Biochemist: The target is a glyoxalase-related protein domain-containing protein from the Pseudomonas aeruginosa group.

Target sequence: MQTIESLKSQAKRLRTHFSAQNIELSHSQTLEAIAVIHGFKDWNTASALSPKKIKYPTTDESVEQLRERFNDMARTYATKPEGSPLSDEEKTEVKILLHQLGVAAKRQQTLS

Starting minibinder: SKEKKELKKLLKEEIKFYAPILRHLFKEVVLENKEIFSKSQFKKLKKFFITQFYNIIDSEIDEYGIVDGDIEDFEEEMLEEFEEEFEEILESL

Modelled complex:
Amino acid sequence: MQTIESLKSQAKRLRTHFSAQNIELSHSQTLEAIAVIHGFKDWNTASALSPKKIKYPTTDESVEQLRERFNDMARTYATKPEGSPLSDEEKTEVKILLHQLGVAAKRQQTLS
Amino acid sequence: SKEKKELKKLLKEEIKFYAPILRHLFKEVVLENKEIFSKSQFKKLKKFFITQFYNIIDSEIDEYGIVDGDIEDFEEEMLEEFEEEFEEILESL
């Protein structure tokens, strides 16, 4: 089964394709089209039933520890040679880290 | 529906929660590398932060399971605002 990220990527490519032919589709139109192509009634159904690729584990790391790990990744990316995109693994790691930062930040606000 | 409208509001509030976190981190990394990074490296740094904001928005939308034009318009507006803020920070160097 396709992930939500895969379906959204397909929708973006579809919109870009038609835009190049001077046919402007809305974001909703392309998402609904992709949902129908994959056999779903509509996009809300497709997104509800499609698996997520990323699981967000919890962590006990402090906001400071998470901030430093995130900043290390940012500095590493900035010093890469031009045209060096993040790998799929790096994208996943950064998503997890930012989510953990958000959770830690919310937890810190609650305790204060 | 009323329930869907309330869920969209919560989704937007969740996305707005991450914006100040990323803004603070960007300022911090920029200031720490003010005398070290080239213009090209600062451009890559900005791209990194914009990409991460896009990724968290995308992830939150997936978690709530609600996608329509209103939410996509909101995403575009947030990303444009974020890019402008980051350019302002870089120009202050």

All structures and shifts in binding here are computed, not measured.

The first mutant is L45Y. The binder's L45, in helix 2, rests against target A74 and A78. Which way does the prediction push binding?

Structural biologist: Sharply downward, with no reliable bound pose. Tyrosine may be too bulky for this spot in the starting design, which remains the baseline.

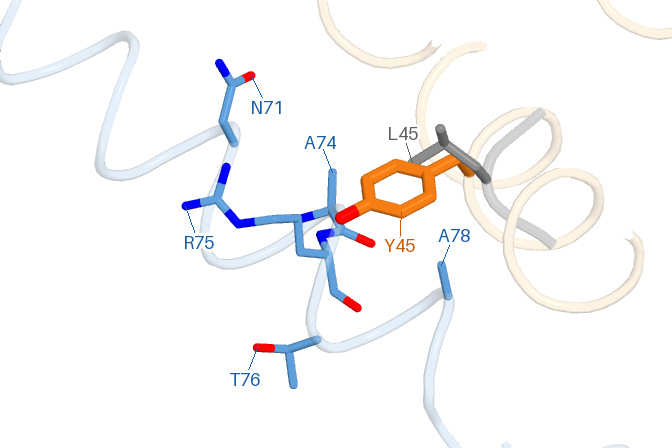
L45Y overlaid on the baseline pose near target A74 and A78, with the old side chain gray, the new one orange and target residues blue. Throughout, dashed lines are the polar contacts of just the one model drawn; the text follows the consensus of the predictions, so the two can differ.

Biochemist: Binder F48, also in helix 2, nestles among target F70, M73, A74, Y77, L86 and V94. How does F48L affect recognition?

Structural biologist: Predicted recognition suffers badly, and the docking becomes uncertain. Leucine is still hydrophobic, but probably cannot fill this pocket as the broad aromatic ring does.

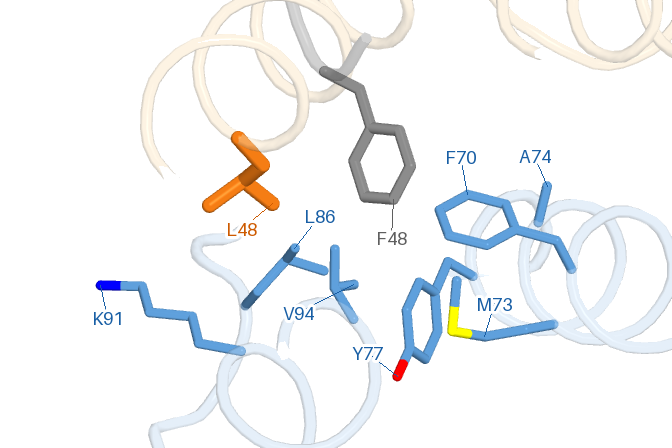
F48L among target F70, M73, A74, Y77, L86 and V94.

Biochemist: In binder helix 1, L25 touches target R67 and F70, and V29 touches N71. In helix 2, K44 meets target Y77, A78 and E82 and hydrogen-bonds to the K80 backbone. True or false: L25A, V29G and K44R together cost binding.

Structural biologist: False; predicted binding gains, and this becomes the baseline. A25 keeps target R67 and makes a backbone hydrogen bond to N71, which G29 only grazes. R44 lies against target Y77 and A78, bonding to the A78 backbone. Binder I21 and H24 now reach target L101 and R67 respectively, though binder E28 loses its bond to N71. Smaller side chains may let helix 1 settle closer, but no single change can take the credit.

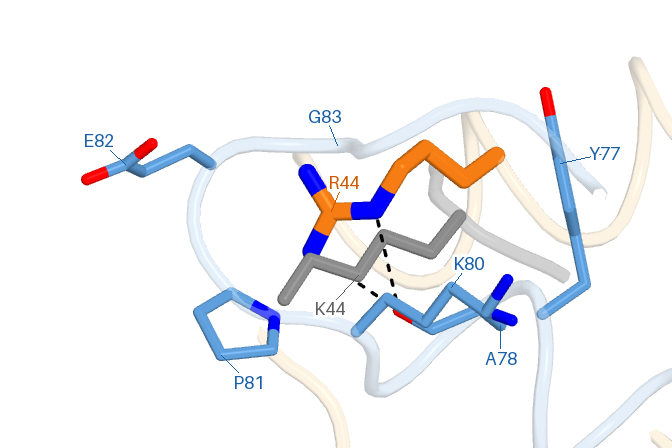
K44R beside target Y77, A78, K80 and E82.

Biochemist: Next come I21V, L22I, D58E and E72W. Binder I21 contacts target L101, L22 contacts F70, D58 brushes K8, and E72 has no stable partner. What is the expected outcome?

Structural biologist: Likely far weaker than the baseline, with no dependable pose. Reshaping two hydrophobic contacts could loosen helix 1, but the other changes might equally be responsible.

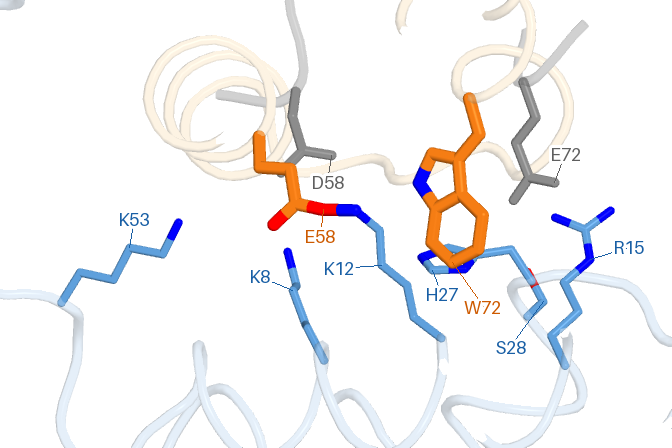
E72W and D58E near target K8, K12, H27 and S28.

Biochemist: Binder L79, in helix 3, makes no lasting target contact. Can L79E be regarded as beneficial?

Structural biologist: No, here it is predicted to be strongly detrimental, leaving the placement unresolved. Target contacts don't explain that; the charge might disturb the binder's own packing.

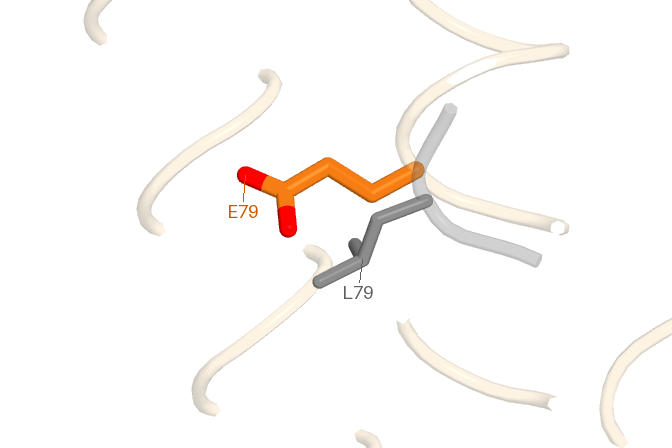
L79E overlaid on the baseline pose, with no target residue near enough to draw.

Biochemist: Now I36T, Y54N, D62V and L93N. Binder D62 forms a salt bridge with target K8, Y54 skims K12, and loop residues I36 and L93 have no regular partners. Where does binding go?

Structural biologist: Far downward in the model. V62 touches target I4 and K8 but cannot pair charges, while N54 still skims K12. Binder L22 gains target L98, and F48 loses M73. The missing salt bridge could matter, as could making three hydrophobic positions polar.

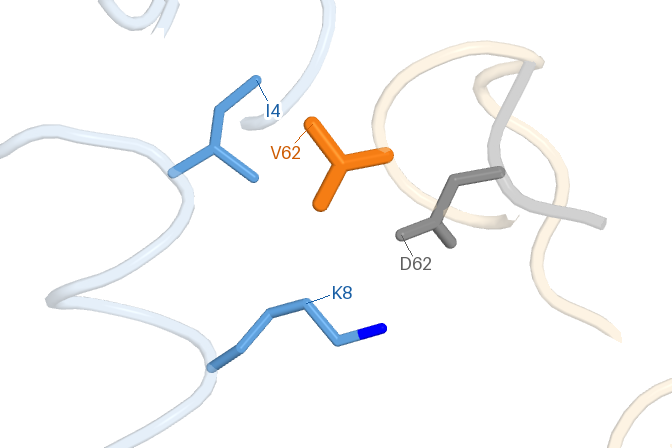
D62V beside target I4 and K8.

Biochemist: Binder N33, in helix 1, only just reaches target R75. What does N33Y do to recognition?

Structural biologist: It is predicted to suffer greatly, and no convincing complex emerges. Losing so faint a contact hardly explains it, though the ring might crowd its neighbours.

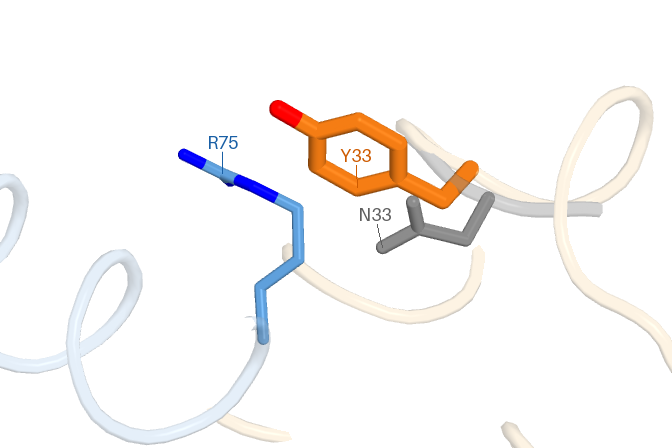
N33Y overlaid on the baseline pose near target R75.

Biochemist: Binder V67 sits in a loop and has no steady target contact in the baseline. True or false: V67N costs binding.

Structural biologist: False; modelled binding improves, so N67 joins the baseline. It lightly touches target H27, S28 and L31. Elsewhere, binder I21 gains target A105, and R44 trades the A78 backbone for those of Y77 and S84. Asparagine may suit this partly polar edge or the loop's shape; such light contacts don't settle the reason.

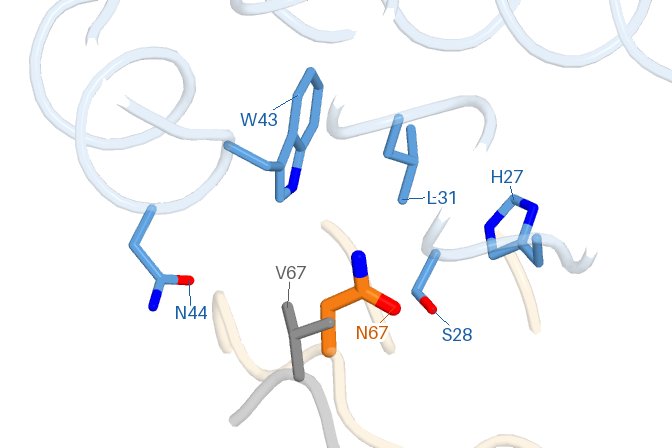
V67N near target H27, S28, L31, W43 and N44.

Biochemist: What do you expect from E28Q, N33D and N67Q? Binder E28 forms a salt bridge with target R67, while binder N33 and N67 have just those glancing contacts.

Structural biologist: Likely much impaired against the baseline, without a trustworthy pose. Glutamine lacks the charge that pairs with target R67, a plausible cost, though not separable from the other changes.

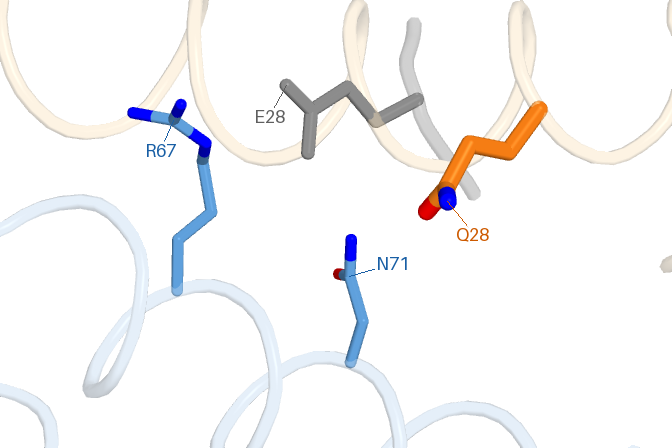
E28Q overlaid on the baseline pose beside target R67 and N71.

Biochemist: Binder R44 lies against target Y77 and A78 and makes those backbone bonds. Along the same helix, I56 touches target L98, and I61 has no consistent partner. Are R44Y, I56Q and I61T beneficial together?

Structural biologist: No, the prediction is much worse and the pose uncertain. Tyrosine cannot reproduce arginine's several hydrogen-bond donors, and the other changes remove hydrophobic surface. Either could contribute.

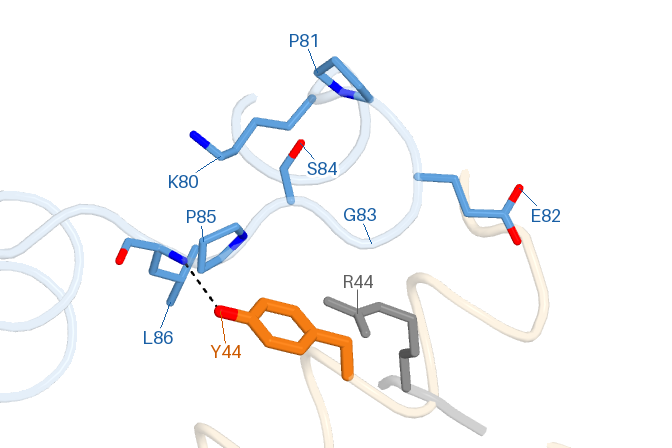
R44Y near target K80, E82, S84 and L86.

Biochemist: Take G29R, Q52G and G65Y. Binder G29 grazes target N71, Q52 rests on F70 and V94, and loop residue G65 holds no contact. Which way does binding move?

Structural biologist: Steeply downward, the model says, with no settled arrangement. Glycine at 52 removes packing and may weaken helix 2, while the two large replacements could cause crowding.

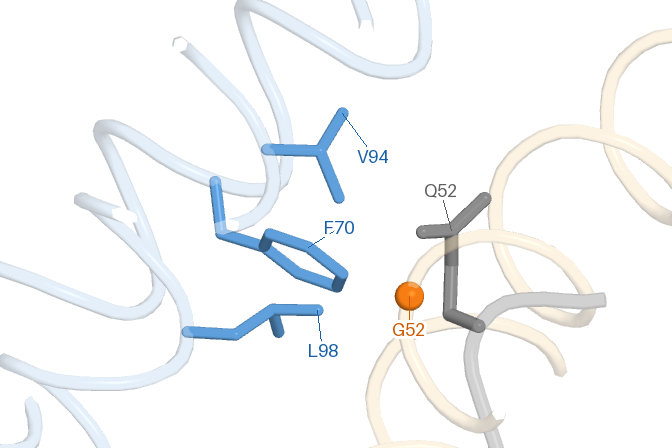
Q52G beside target F70, V94 and L98.

Biochemist: How does R44E alone affect recognition, given the arginine's bonds to the target Y77 and S84 backbone?

Structural biologist: Predicted recognition falls heavily, and the binder finds no clear position. Glutamate cannot donate hydrogen bonds to backbone carbonyls, and target E82 nearby may repel it. That suggests this site prefers a positive side chain.

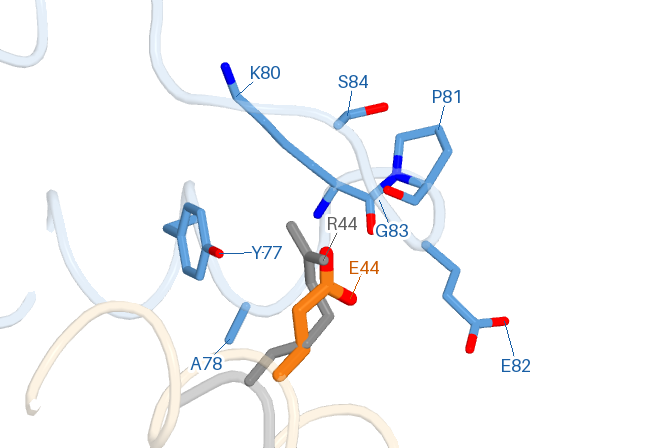
R44E overlaid on the baseline pose near target Y77, A78, E82 and S84.

Biochemist: Binder G29 is still by target N71, Q52 on F70 and V94, and N67 near H27, S28 and L31. True or false: G29P, Q52E and N67L cost binding.

Structural biologist: True, much of the predicted binding is lost, along with any credible pose. Proline may disrupt helix 1, glutamate puts charge against hydrophobic residues, and leucine removes the loop's amide. Their shares are unknown.

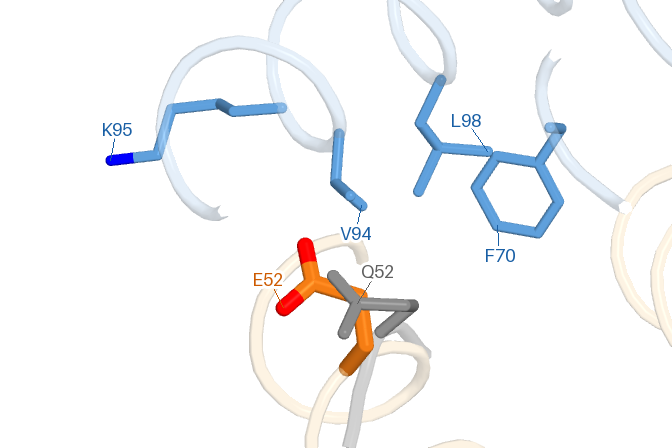
Q52E overlaid on the baseline pose near target F70, V94, K95 and L98.

Biochemist: Now F37Y, L45Y and E72N. Binder F37, in a loop, covers target R75, A78 and T79; L45 touches A74 and A78; and E72 now hydrogen-bonds to S28. What is the expected result?

Structural biologist: Likely well below the baseline. Y45 fits against target A74, R75 and A78 and bonds to N71, but Y37 loses R75 and N72 loses S28. Binder R44 switches from the target's S84 backbone to A78. The losses at 37 and 72 may outweigh the new contacts.

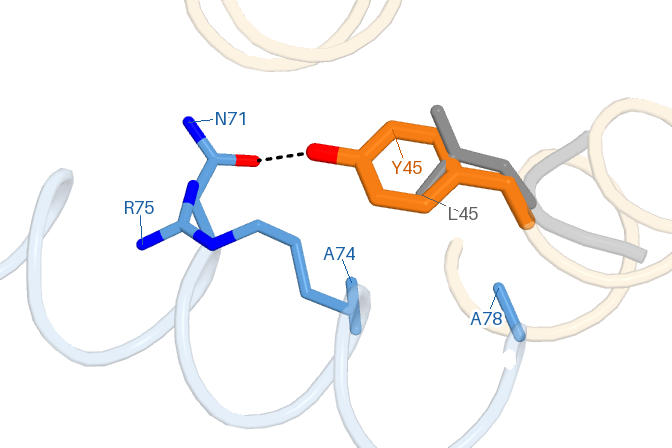
L45Y among target N71, A74, R75 and A78.

Biochemist: Binder F17, in helix 1, lies over target G102, A105 and K106, while F37, R44 and L45 cluster around target A78. Is combining F17Y, F37Y, R44N and L45F beneficial?

Structural biologist: No, it is computed to be highly detrimental. Y17 keeps only target K106, and Y37 only A78. N44 touches target A78 and bonds to the K80 backbone, but gives up Y77 and S84. F45 adds target R75, and binder K43 pairs with target E82, apparently too little to offset the thinner packing.

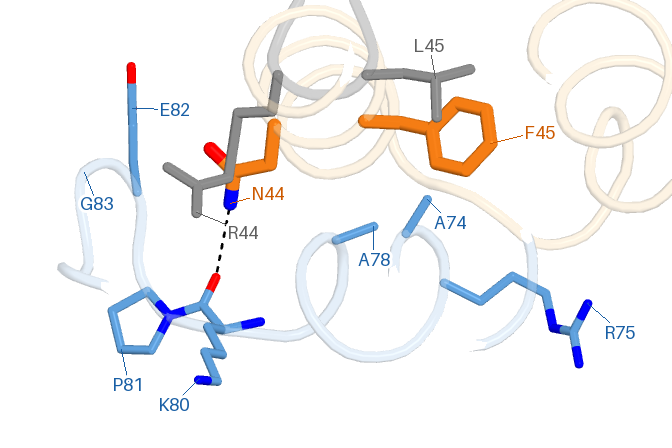
R44N and L45F near target A74, R75, A78 and K80.

Biochemist: Consider E14D, A25L, Q41W and R44K. Binder E14 pairs with target K106, A25 meets R67 and N71, Q41 brushes A78 and T79, and R44 bonds to Y77 and S84. Where does binding head?

Structural biologist: Far downward in the prediction, with the docking in doubt. Leucine at 25 and lysine at 44 both occur in the starting design, so neither is inherently incompatible. Reverting them may undo an earlier gain, while aspartate shortens reach and tryptophan adds bulk.

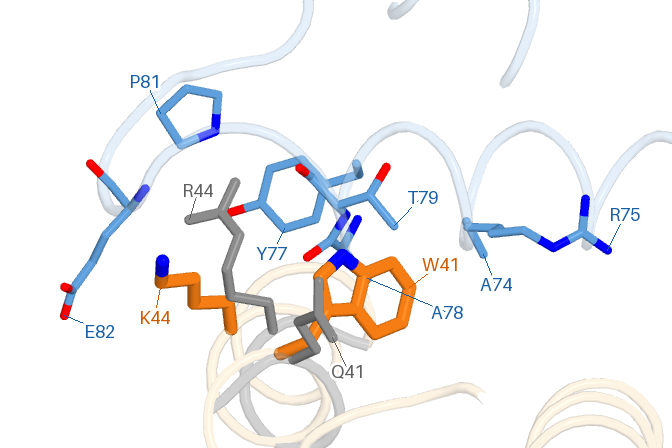
R44K and Q41W overlaid on the baseline pose near target Y77, A78, T79 and E82.

Biochemist: What does L45Y alone do to recognition on the present baseline, where the leucine still touches target A74 and A78?

Structural biologist: Predicted recognition looks essentially the same, so L45 stays. Y45 keeps both alanines and adds target R75, while binder R44 shifts from S84 to A78. The same change is very damaging in the starting design; perhaps the smaller residues at 25 and 29 now leave room. This also points to F37Y, E72N or the combination as the trouble in that triple mutant.

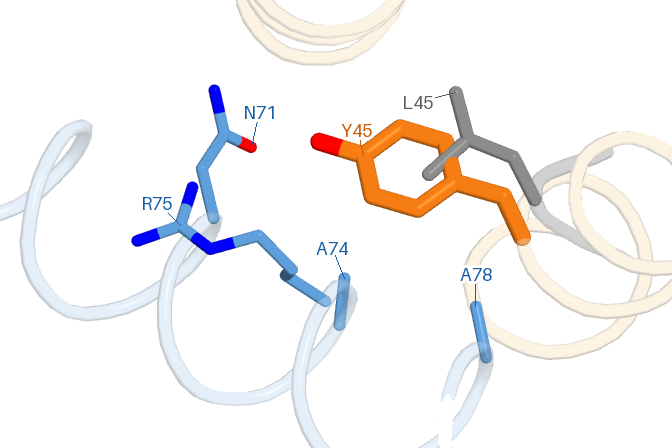
L45Y beside target N71, A74, R75 and A78.

Biochemist: Binder I21 contacts target L101 and A105, K47 grazes Y77, and T51 and L79 have no stable partners. True or false: I21L, K47E, T51D and L79E cost binding.

Structural biologist: False; binding is predicted to gain, and all four are kept. L21 retains both contacts, E47 hydrogen-bonds to target Y77, and D51 forms a salt bridge with target K12. These polar links may explain the gain, despite binder D62 nearing the like-charged target E5, but none is tested alone. E79 still has no steady partner, and contacts don't explain why a change so harmful earlier is tolerated here.

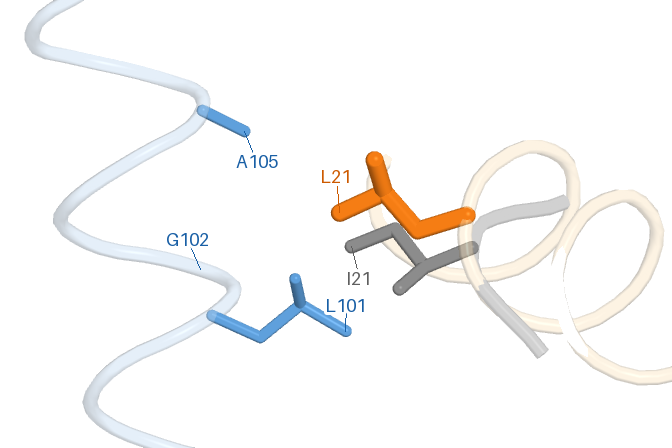
I21L beside target L101, G102 and A105.

Biochemist: Which design comes out best overall?

Structural biologist: That last mutant, carrying I21L, L25A, V29G, K44R, K47E, T51D, V67N and L79E. Its predicted binding is far better than the starting design's, with a confidently modelled interface.

Final sequence: SKEKKELKKLLKEEIKFYAPLLRHAFKEGVLENKEIFSKSQFKRLKEFFIDQFYNIIDSEIDEYGINDGDIEDFEEEMEEEFEEEFEEILESL

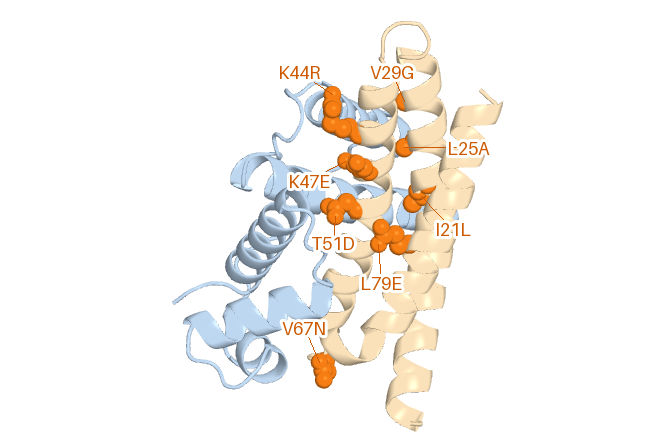
The final complex, with the target pale blue, the binder pale orange and side chains that differ from the start as orange spheres.

Biochemist: So what does this target want from a binder?

Structural biologist: The predictions favor a hydrophobic centre, with binder F48 filling the pocket between target F70, Y77 and V94, supported by L22, L45 and F49. Binder F17, Y18 and L21 cover the target helix from L98 to K106, and F37 covers R75, A78 and T79.

Around that, they favor acidic binder residues facing the target's positive charges: E28 with R67, E32 with R75, D51 with K12, and D58 and D62 with K8. Binder position 44 suits a positive hydrogen-bond donor, and 67 suits asparagine, which finally bonds to target N44. Small residues at 25 and 29 and glutamate at 47 also look favorable, though only as parts of combinations.

They argue against leucine at 48, glutamate at 44 and tyrosine at 33, and less directly against tyrosine at 37 or removing salt bridges. Tyrosine at 45 and glutamate at 79 depend on the surrounding sequence, so a change is best judged in the design that will carry it.